Designing a nanobody against the archaeal UPF0235 protein LFW1441_00406

The target is the UPF0235 protein LFW1441_00406, from Archaea.

Target sequence: MRFVVRVTPNAKETAFFMRDGVFCCRLKAKPLEGKANRELEETLSEALGKKVKIVRGAKSREKTCETDANEDDLKKIFDAGVAEPGQKGQ

Starting nanobody, numbered sequentially along the chain: QVQLQESGGGLVQAGGSLRLSCAVSGILVSINNMYWYRQAPGKQRELVAIILSKGRTYYADSAKGRFTISRDNTKNTVYLQMDNLKPEDTAVYYCNAKYNDRDYWGQGTQVTVSS

The predicted pose of the binder on its target:
């Protein structure tokens, strides 16, 4: 399936969340030399357990991704607003 | 053959703690992503925490700072430590694994937090 995600690079921690009906992702990588794109693919692939690839918008803050993961799993991660543990609770 | 069995739920006062366990057979928790979900009456099942095969963890906003997911690879068991519990944490808690394109769920364990 394909889905659009809006990416914010150079964040303090990785997070996946929903804002105004848009899939959003904060990534720690800087927006440099494809690092944020690689981090997006790696972190979503790991979290979903299925490969995620950017297929359109590699140079845009809004990227189109493709995955074999089911839509319900994708929505549950973004609807829950999951993030790596911050300074607290660690 | 994959089986998951939750335990450790119960009745607890607000501010208290519980540790949930998920005993796993048929797959290894050390090389599979493991998930905790919960479902309150009248609500959809929601994701609470993830422990990835490589050990990285993620938490839902509702759980951050209070809950800790972990695993013991020698016992093939996943845990959810829940601290500073609130009445809104009252739910049936389920562990989940995804393996060979199937979802596996335990029977759930009831957590009830009284004020």
């Amino acid at each position: 399936m394909r889905f659009v995600v809006r990416v914010t690079p150079n964040a303090k921690e990785t997070a996946f969340f929903m804002r105004d009906g848009v899939f959003c992702c904060r990534l720690k990588a800087k927006p440099l030399e494809g690092k944020a794109n690689r981090e997006l693919e790696e972190t979503l692939s790991e979290a979903l357990g299925k490969k995620v690839k950017i297929v359109r918008g590699a140079k845009s803050r809004e990227k189109t991704c493709e995955t074999d993961a089911n839509e319900d799993d994708l929505k549950k991660i973004f609807d829950a607003g999951v993030a790596e543990p911050g300074q607290k609770g660690q | 053959q994959v089986q998951l069995q939750e335990s450790g739920g119960g009745l607890v006062q607000a501010g208290g703690s519980l540790r949930l366990s998920c005993a796993v057979s048929g797959i290894l928790v050390s090389i599979n992503n493991m998930y905790w979900y919960r479902q309150a009456p009248g609500k959809q099942r929601e994701l609470v925490a993830i422990i990835l095969s490589k050990g990285r963890t993620y938490y839902a906003d509702s759980a951050k700072g209070r809950f800790t997911i972990s695993r013991d690879n020698t016992k093939n068991t996943v845990y959810l430590q829940m601290d500073n519990l609130k009445p809104e944490d009252t739910a049936v808690y389920y562990c989940n694994a995804k393996y060979n394109d199937r979802d596996y769920w335990g029977q759930g364990t009831q957590v009830t937090v009284s004020s």

All structures and outcomes here are computed rather than measured, so read every effect on binding as a prediction.

The first step is Asn33Lys, in the binder's CDR1, and predicted binding worsens sharply. Asn33 hydrogen bonds to the backbone of target Glu46, whereas the lysine variant cannot be placed reliably on the target. A long, charged side chain may be hard to fit so close to the target's backbone. The starting design stays.

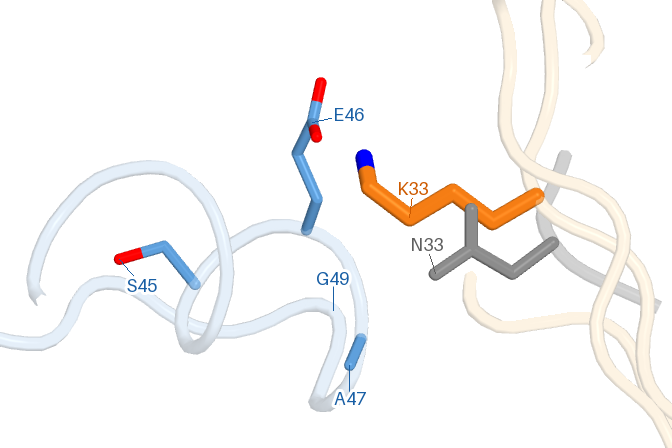
Asn33Lys beside target Ser45, Glu46, Ala47 and Gly49, with the old side chain in gray, the new one in orange and the target's residues in blue. The close-ups each come from a single predicted structure, whose polar contacts are dashed; some don't hold up in repeat predictions, and the text doesn't count them.

Pairing Tyr35Ala in CDR1 with Asp101Ile in CDR3 is likely a large setback. Tyr35 hydrogen bonds to the backbone of target Ala47, and Asp101 forms a salt bridge with target Lys50. Neither nonpolar replacement can make those bonds, but the variant has no dependable model and the two effects cannot be separated. Both mutations are dropped.

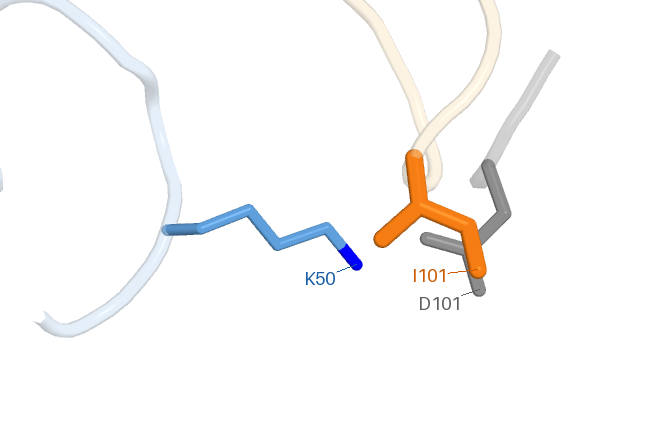
Asp101Ile near target Lys50, overlaid on the earlier design's pose.

For Leu52Tyr in CDR2 with Lys98Arg in CDR3, predicted binding is much lower. Leu52 rests against target Glu46, and Lys98 forms a salt bridge with target Asp73. Tyrosine adds a ring and a hydroxyl, while arginine keeps the charge in a different shape. No trustworthy structure shows which matters, and the pair is set aside.

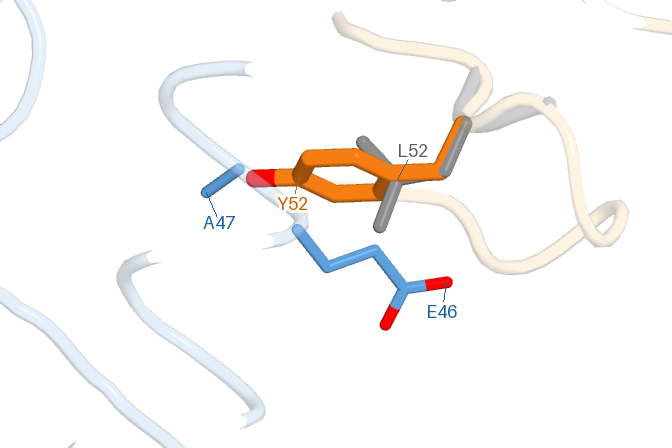
Leu52Tyr near target Glu46 and Ala47, overlaid on the earlier pose.

With Ile50Leu and Lys54Tyr, both in CDR2, computed binding comes out far weaker than for the starting design. Ile50 only grazes target Ile77, as Lys54 does target Glu46. Such light contacts do not explain why the variant loses a well-defined position. Neither mutation is kept.

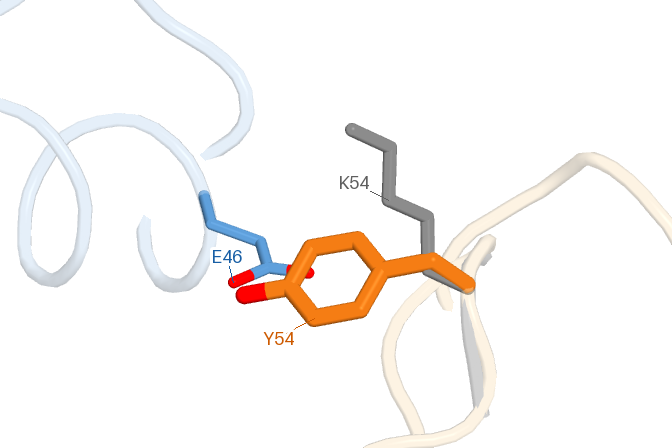
Lys54Tyr near target Glu46, overlaid on the earlier pose.

The next step combines Lys98Tyr and Asn100Asp in CDR3, and predicted binding worsens greatly. Lys98 pairs with target Asp73, while Asn100 has no lasting contact. The variant's placement is uncertain, but removing a positive charge and adding a negative one plausibly suits this acidic patch poorly. The starting design remains the best design so far.

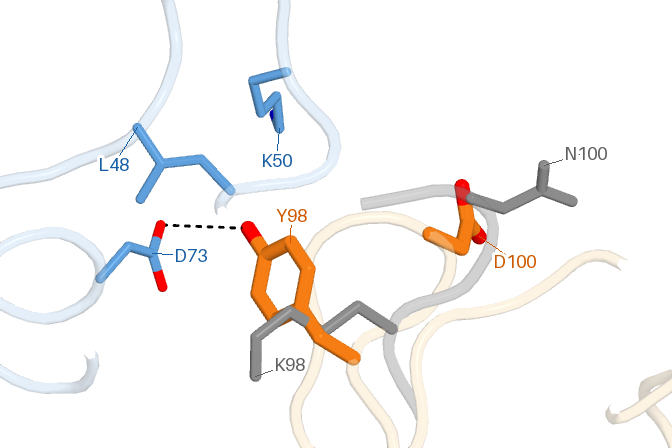
Lys98Tyr and Asn100Asp with target Leu48, Lys50 and Asp73.

Tyr58Leu in CDR2 together with Asp101Gly in CDR3 is likely an improvement. Tyr58 lies against target Thr14, Phe16, Val82, Ala83 and Glu84, of which leucine keeps only Ala83 and Glu84. Glycine gives up the salt bridge to target Lys50. Lost contacts do not explain a gain, and neither mutation can be credited alone. The bridge does appear dispensable, which casts suspicion on Tyr35Ala in the second step. Both new mutations are carried forward.

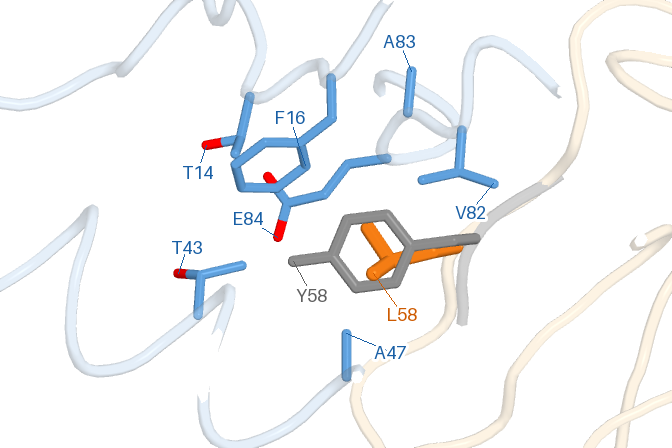
Tyr58Leu among target Thr14, Phe16, Val82, Ala83 and Glu84.

For Leu58Val, expected binding is far lower. Leu58 touches target Ala83 and Glu84, and the valine variant finds no settled position. Valine is shorter and branches next to the backbone, so it may fail to reach this target loop. Leucine stays.

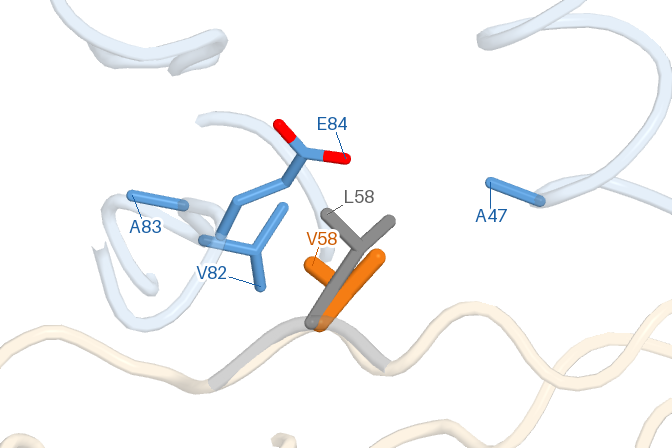
Leu58Val near target Val82, Ala83 and Glu84, overlaid on the earlier pose.

With Arg56Tyr in CDR2, modelled binding comes out much weaker than for the best design so far. Although it sits near the like charge of target Lys28, Arg56 hydrogen bonds to target Thr14 and Thr43 and forms a salt bridge with target Glu84. Tyrosine yields no reliable complex, probably because it lacks arginine's charge and its fan of hydrogen bond donors. The mutation is dropped.

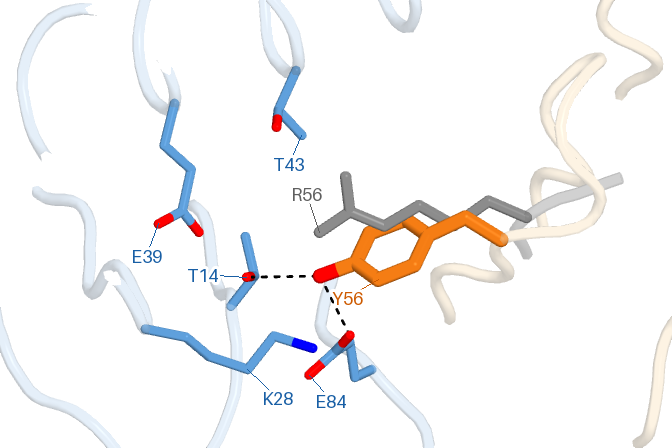
Arg56Tyr among target Thr14, Lys28, Thr43 and Glu84.

Leu52Tyr and Tyr59Asp, both in CDR2, come next, and predicted binding falls steeply. Leu52 touches target Glu46, while Tyr59 lies against target Pro85 and shares a backbone-to-backbone hydrogen bond with target Ala83. Aspartate could keep that bond in principle but has no ring to cover the proline. The new contacts are uncertain, and Leu52Tyr has now appeared in two poor variants, so either mutation could be responsible. Neither is kept.

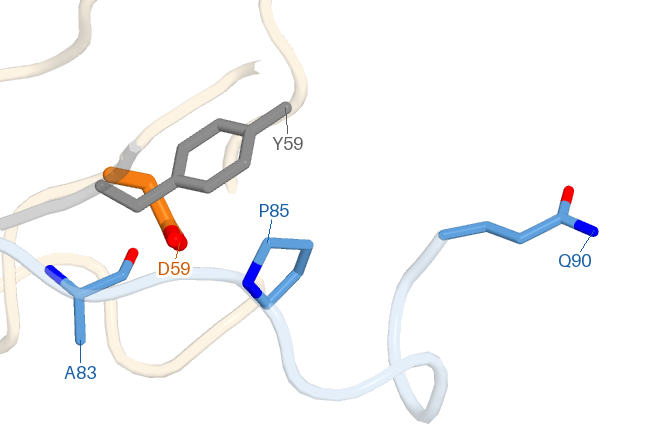
Tyr59Asp near target Ala83, Pro85 and Gln90, overlaid on the earlier pose.

Arg56Val is likely a major setback. A short, nonpolar side chain cannot replace arginine's bonds to target Thr14, Thr43 and Glu84, and no clear binding arrangement emerges. Since both a large and a small uncharged residue fare badly, the position seems to need arginine's polar chemistry. Arg56 stays.

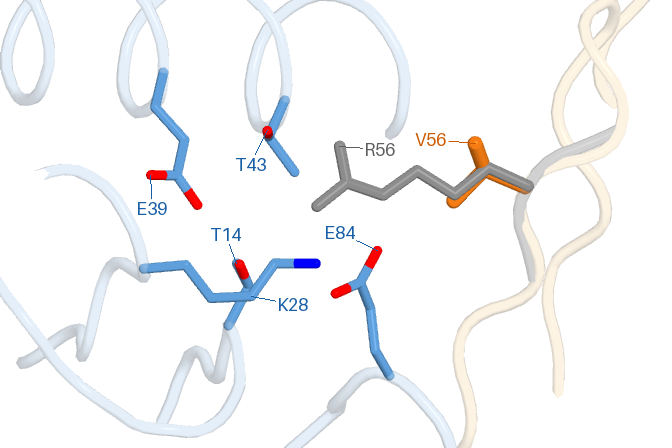
Arg56Val near target Thr14, Thr43 and Glu84, overlaid on the earlier pose.

For Lys98Arg alone, predicted binding is higher. Arginine keeps the CDR3 salt bridge to target Asp73 and also lies against target Lys76, perhaps helped by its broad, flat tip. Other contacts shift too. Binder Tyr35 now touches target Lys76, binder Tyr37 hydrogen bonds to that lysine, and the bond to the backbone of target Ala47 passes from binder Tyr35 to Asn33. Binder Leu47 and Ala60 lose their contacts with target Ile77 and Ala80, respectively. The mutation is carried forward, and it suggests that Leu52Tyr is the problem in the third step, although the background differs.

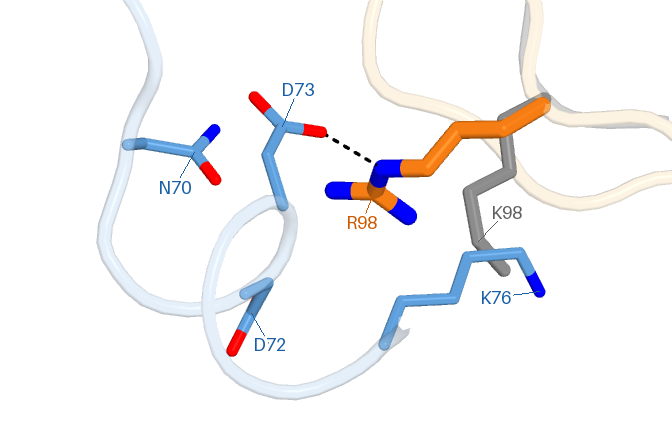
Lys98Arg with target Asn70, Asp72, Asp73 and Lys76, the old binder overlaid on the new pose.

With Leu52Lys and Tyr59His in CDR2, computed binding comes out far weaker than for the best design so far. Leu52 now rests on target Glu46 and Ala47, and Tyr59 still meets target Ala83 and Pro85. Lysine might look like a partner for the glutamate, but both mutations put more polar groups at packing positions. That is one possible cause, with no dependable structure to confirm it. Both are discarded.

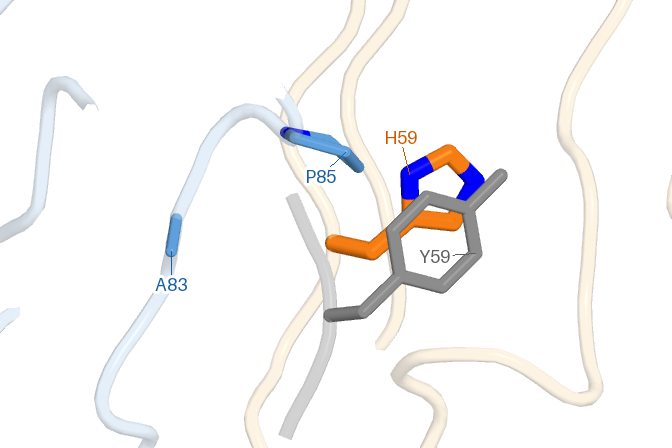
Tyr59His beside target Ala83 and Pro85.

Arg56Tyr returns, now on the design carrying Arg98, and predicted binding again worsens sharply. Arg56 still bonds to target Thr14, Thr43 and Glu84, and the tyrosine variant again lacks a convincing placement. The gain in CDR3 apparently cannot make up for this CDR2 network, so arginine stays.

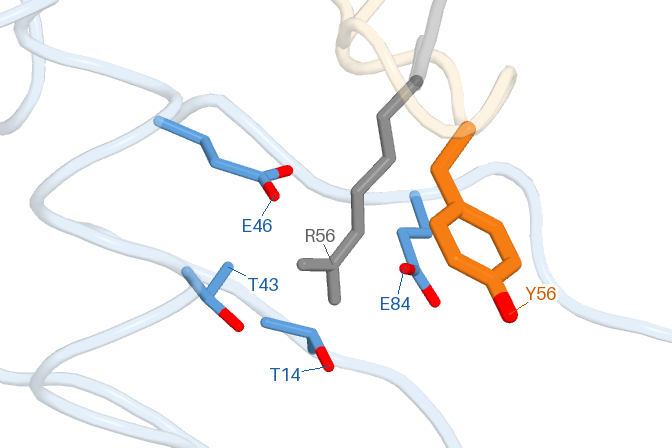
Arg56Tyr among target Thr14, Thr43, Glu46 and Glu84.

Leu52Phe with Leu58Phe, both in CDR2, is likely an improvement. Phe52 keeps leucine's contacts with target Glu46 and Ala47. Leu58 by now touches target Phe16, Val82, Ala83 and Glu84, and Phe58 extends this to target Thr14. Binder Arg56 gains a salt bridge to target Glu46, while binder Lys54 loses a backbone hydrogen bond to it. The rings may fill these sites more fully without having to bury a hydroxyl, though their separate contributions are unknown. Position 52 evidently has room for a ring, so any trouble with tyrosine there may lie in its polar tip. Both mutations are carried forward.

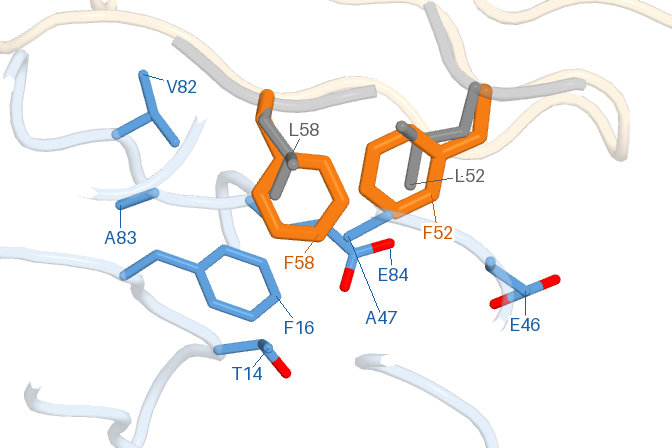
Leu52Phe and Leu58Phe with target Thr14, Phe16, Glu46, Ala47 and Val82 to Glu84.

For Asn33Leu in CDR1 with Arg102Ser in CDR3, predicted binding is about steady. Asn33 hydrogen bonds to the backbone of target Glu46 and Ala47, whereas leucine rests against target Ala47. Position 102 has no lasting contact before or after. Packing may offset the lost bonds, which suggests that lysine's difficulty at position 33 is its charge or length. The best design so far is unchanged.

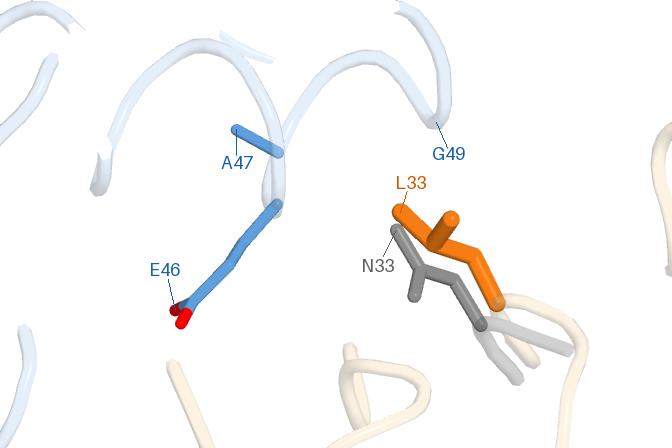
Asn33Leu beside target Glu46, Ala47 and Gly49.

With Asn33Leu and the CDR3 mutation Asp103Asn, modelled binding comes out much weaker than for the best design so far. The variant has no reliable placement. Leucine again removes the hydrogen bonds of Asn33, but that is tolerated in the previous step, so suspicion falls on Asp103Asn. Asp103 sits near the like charge of target Asp73 in the starting design, yet it now forms a salt bridge with target Lys76, which neutral asparagine cannot make. A residue's role can change as the interface shifts. Neither mutation is kept.

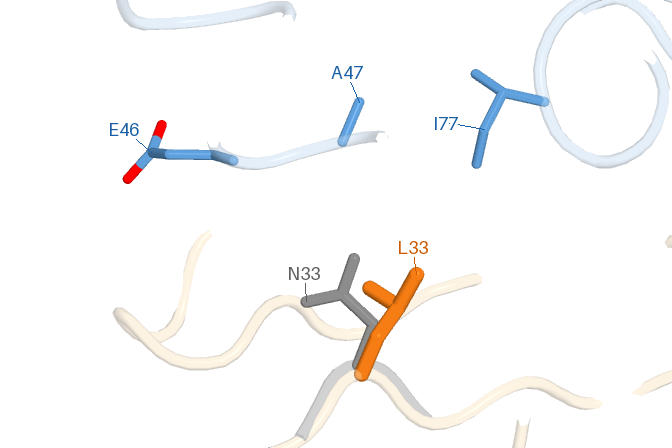
Asn33Leu near target Glu46, Ala47 and Ile77, overlaid on the earlier pose.

The best design overall comes from the fourteenth step and is predicted to bind far better than the start. Relative to the starting nanobody, it carries Leu52Phe, Tyr58Phe, Lys98Arg and Asp101Gly.

Final sequence: QVQLQESGGGLVQAGGSLRLSCAVSGILVSINNMYWYRQAPGKQRELVAIIFSKGRTFYADSAKGRFTISRDNTKNTVYLQMDNLKPEDTAVYYCNARYNGRDYWGQGTQVTVSS

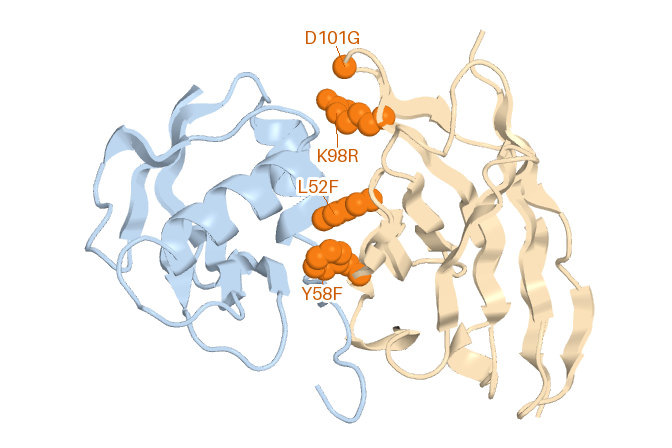
The final complex, with the target in pale blue, the binder in pale orange and the side chains that differ from the start as orange spheres.

The predictions favor a binder with two arginine anchors. Arg56 forms salt bridges with target Glu46 and Glu84 and hydrogen bonds to target Thr43. Arg98, the only substitution predicted to help when tried alone, pairs with target Asp73 and lies against target Lys76. That lysine is also met by binder Tyr35, Tyr37, Asn96 and Asp103, and the ring at 35 and the negative charge at 103 both appear worth keeping.

For packing, the predictions favor phenylalanines together at binder positions 52 and 58, the first over target Glu46 and Ala47 and the second against target Thr14, Phe16 and Val82 to Glu84. They also favor keeping binder Tyr59 beside target Ala83 and Pro85. Binder position 33 seems to accept asparagine or leucine, and the charges at 101 and 102 look dispensable. The changes to avoid are lysine at 33, tyrosine or valine at 56, and valine at 58. On the less certain evidence of paired mutations, the predictions also disfavor polar side chains at 52, loss of the positive charge at 98, and Ile50Leu combined with Lys54Tyr.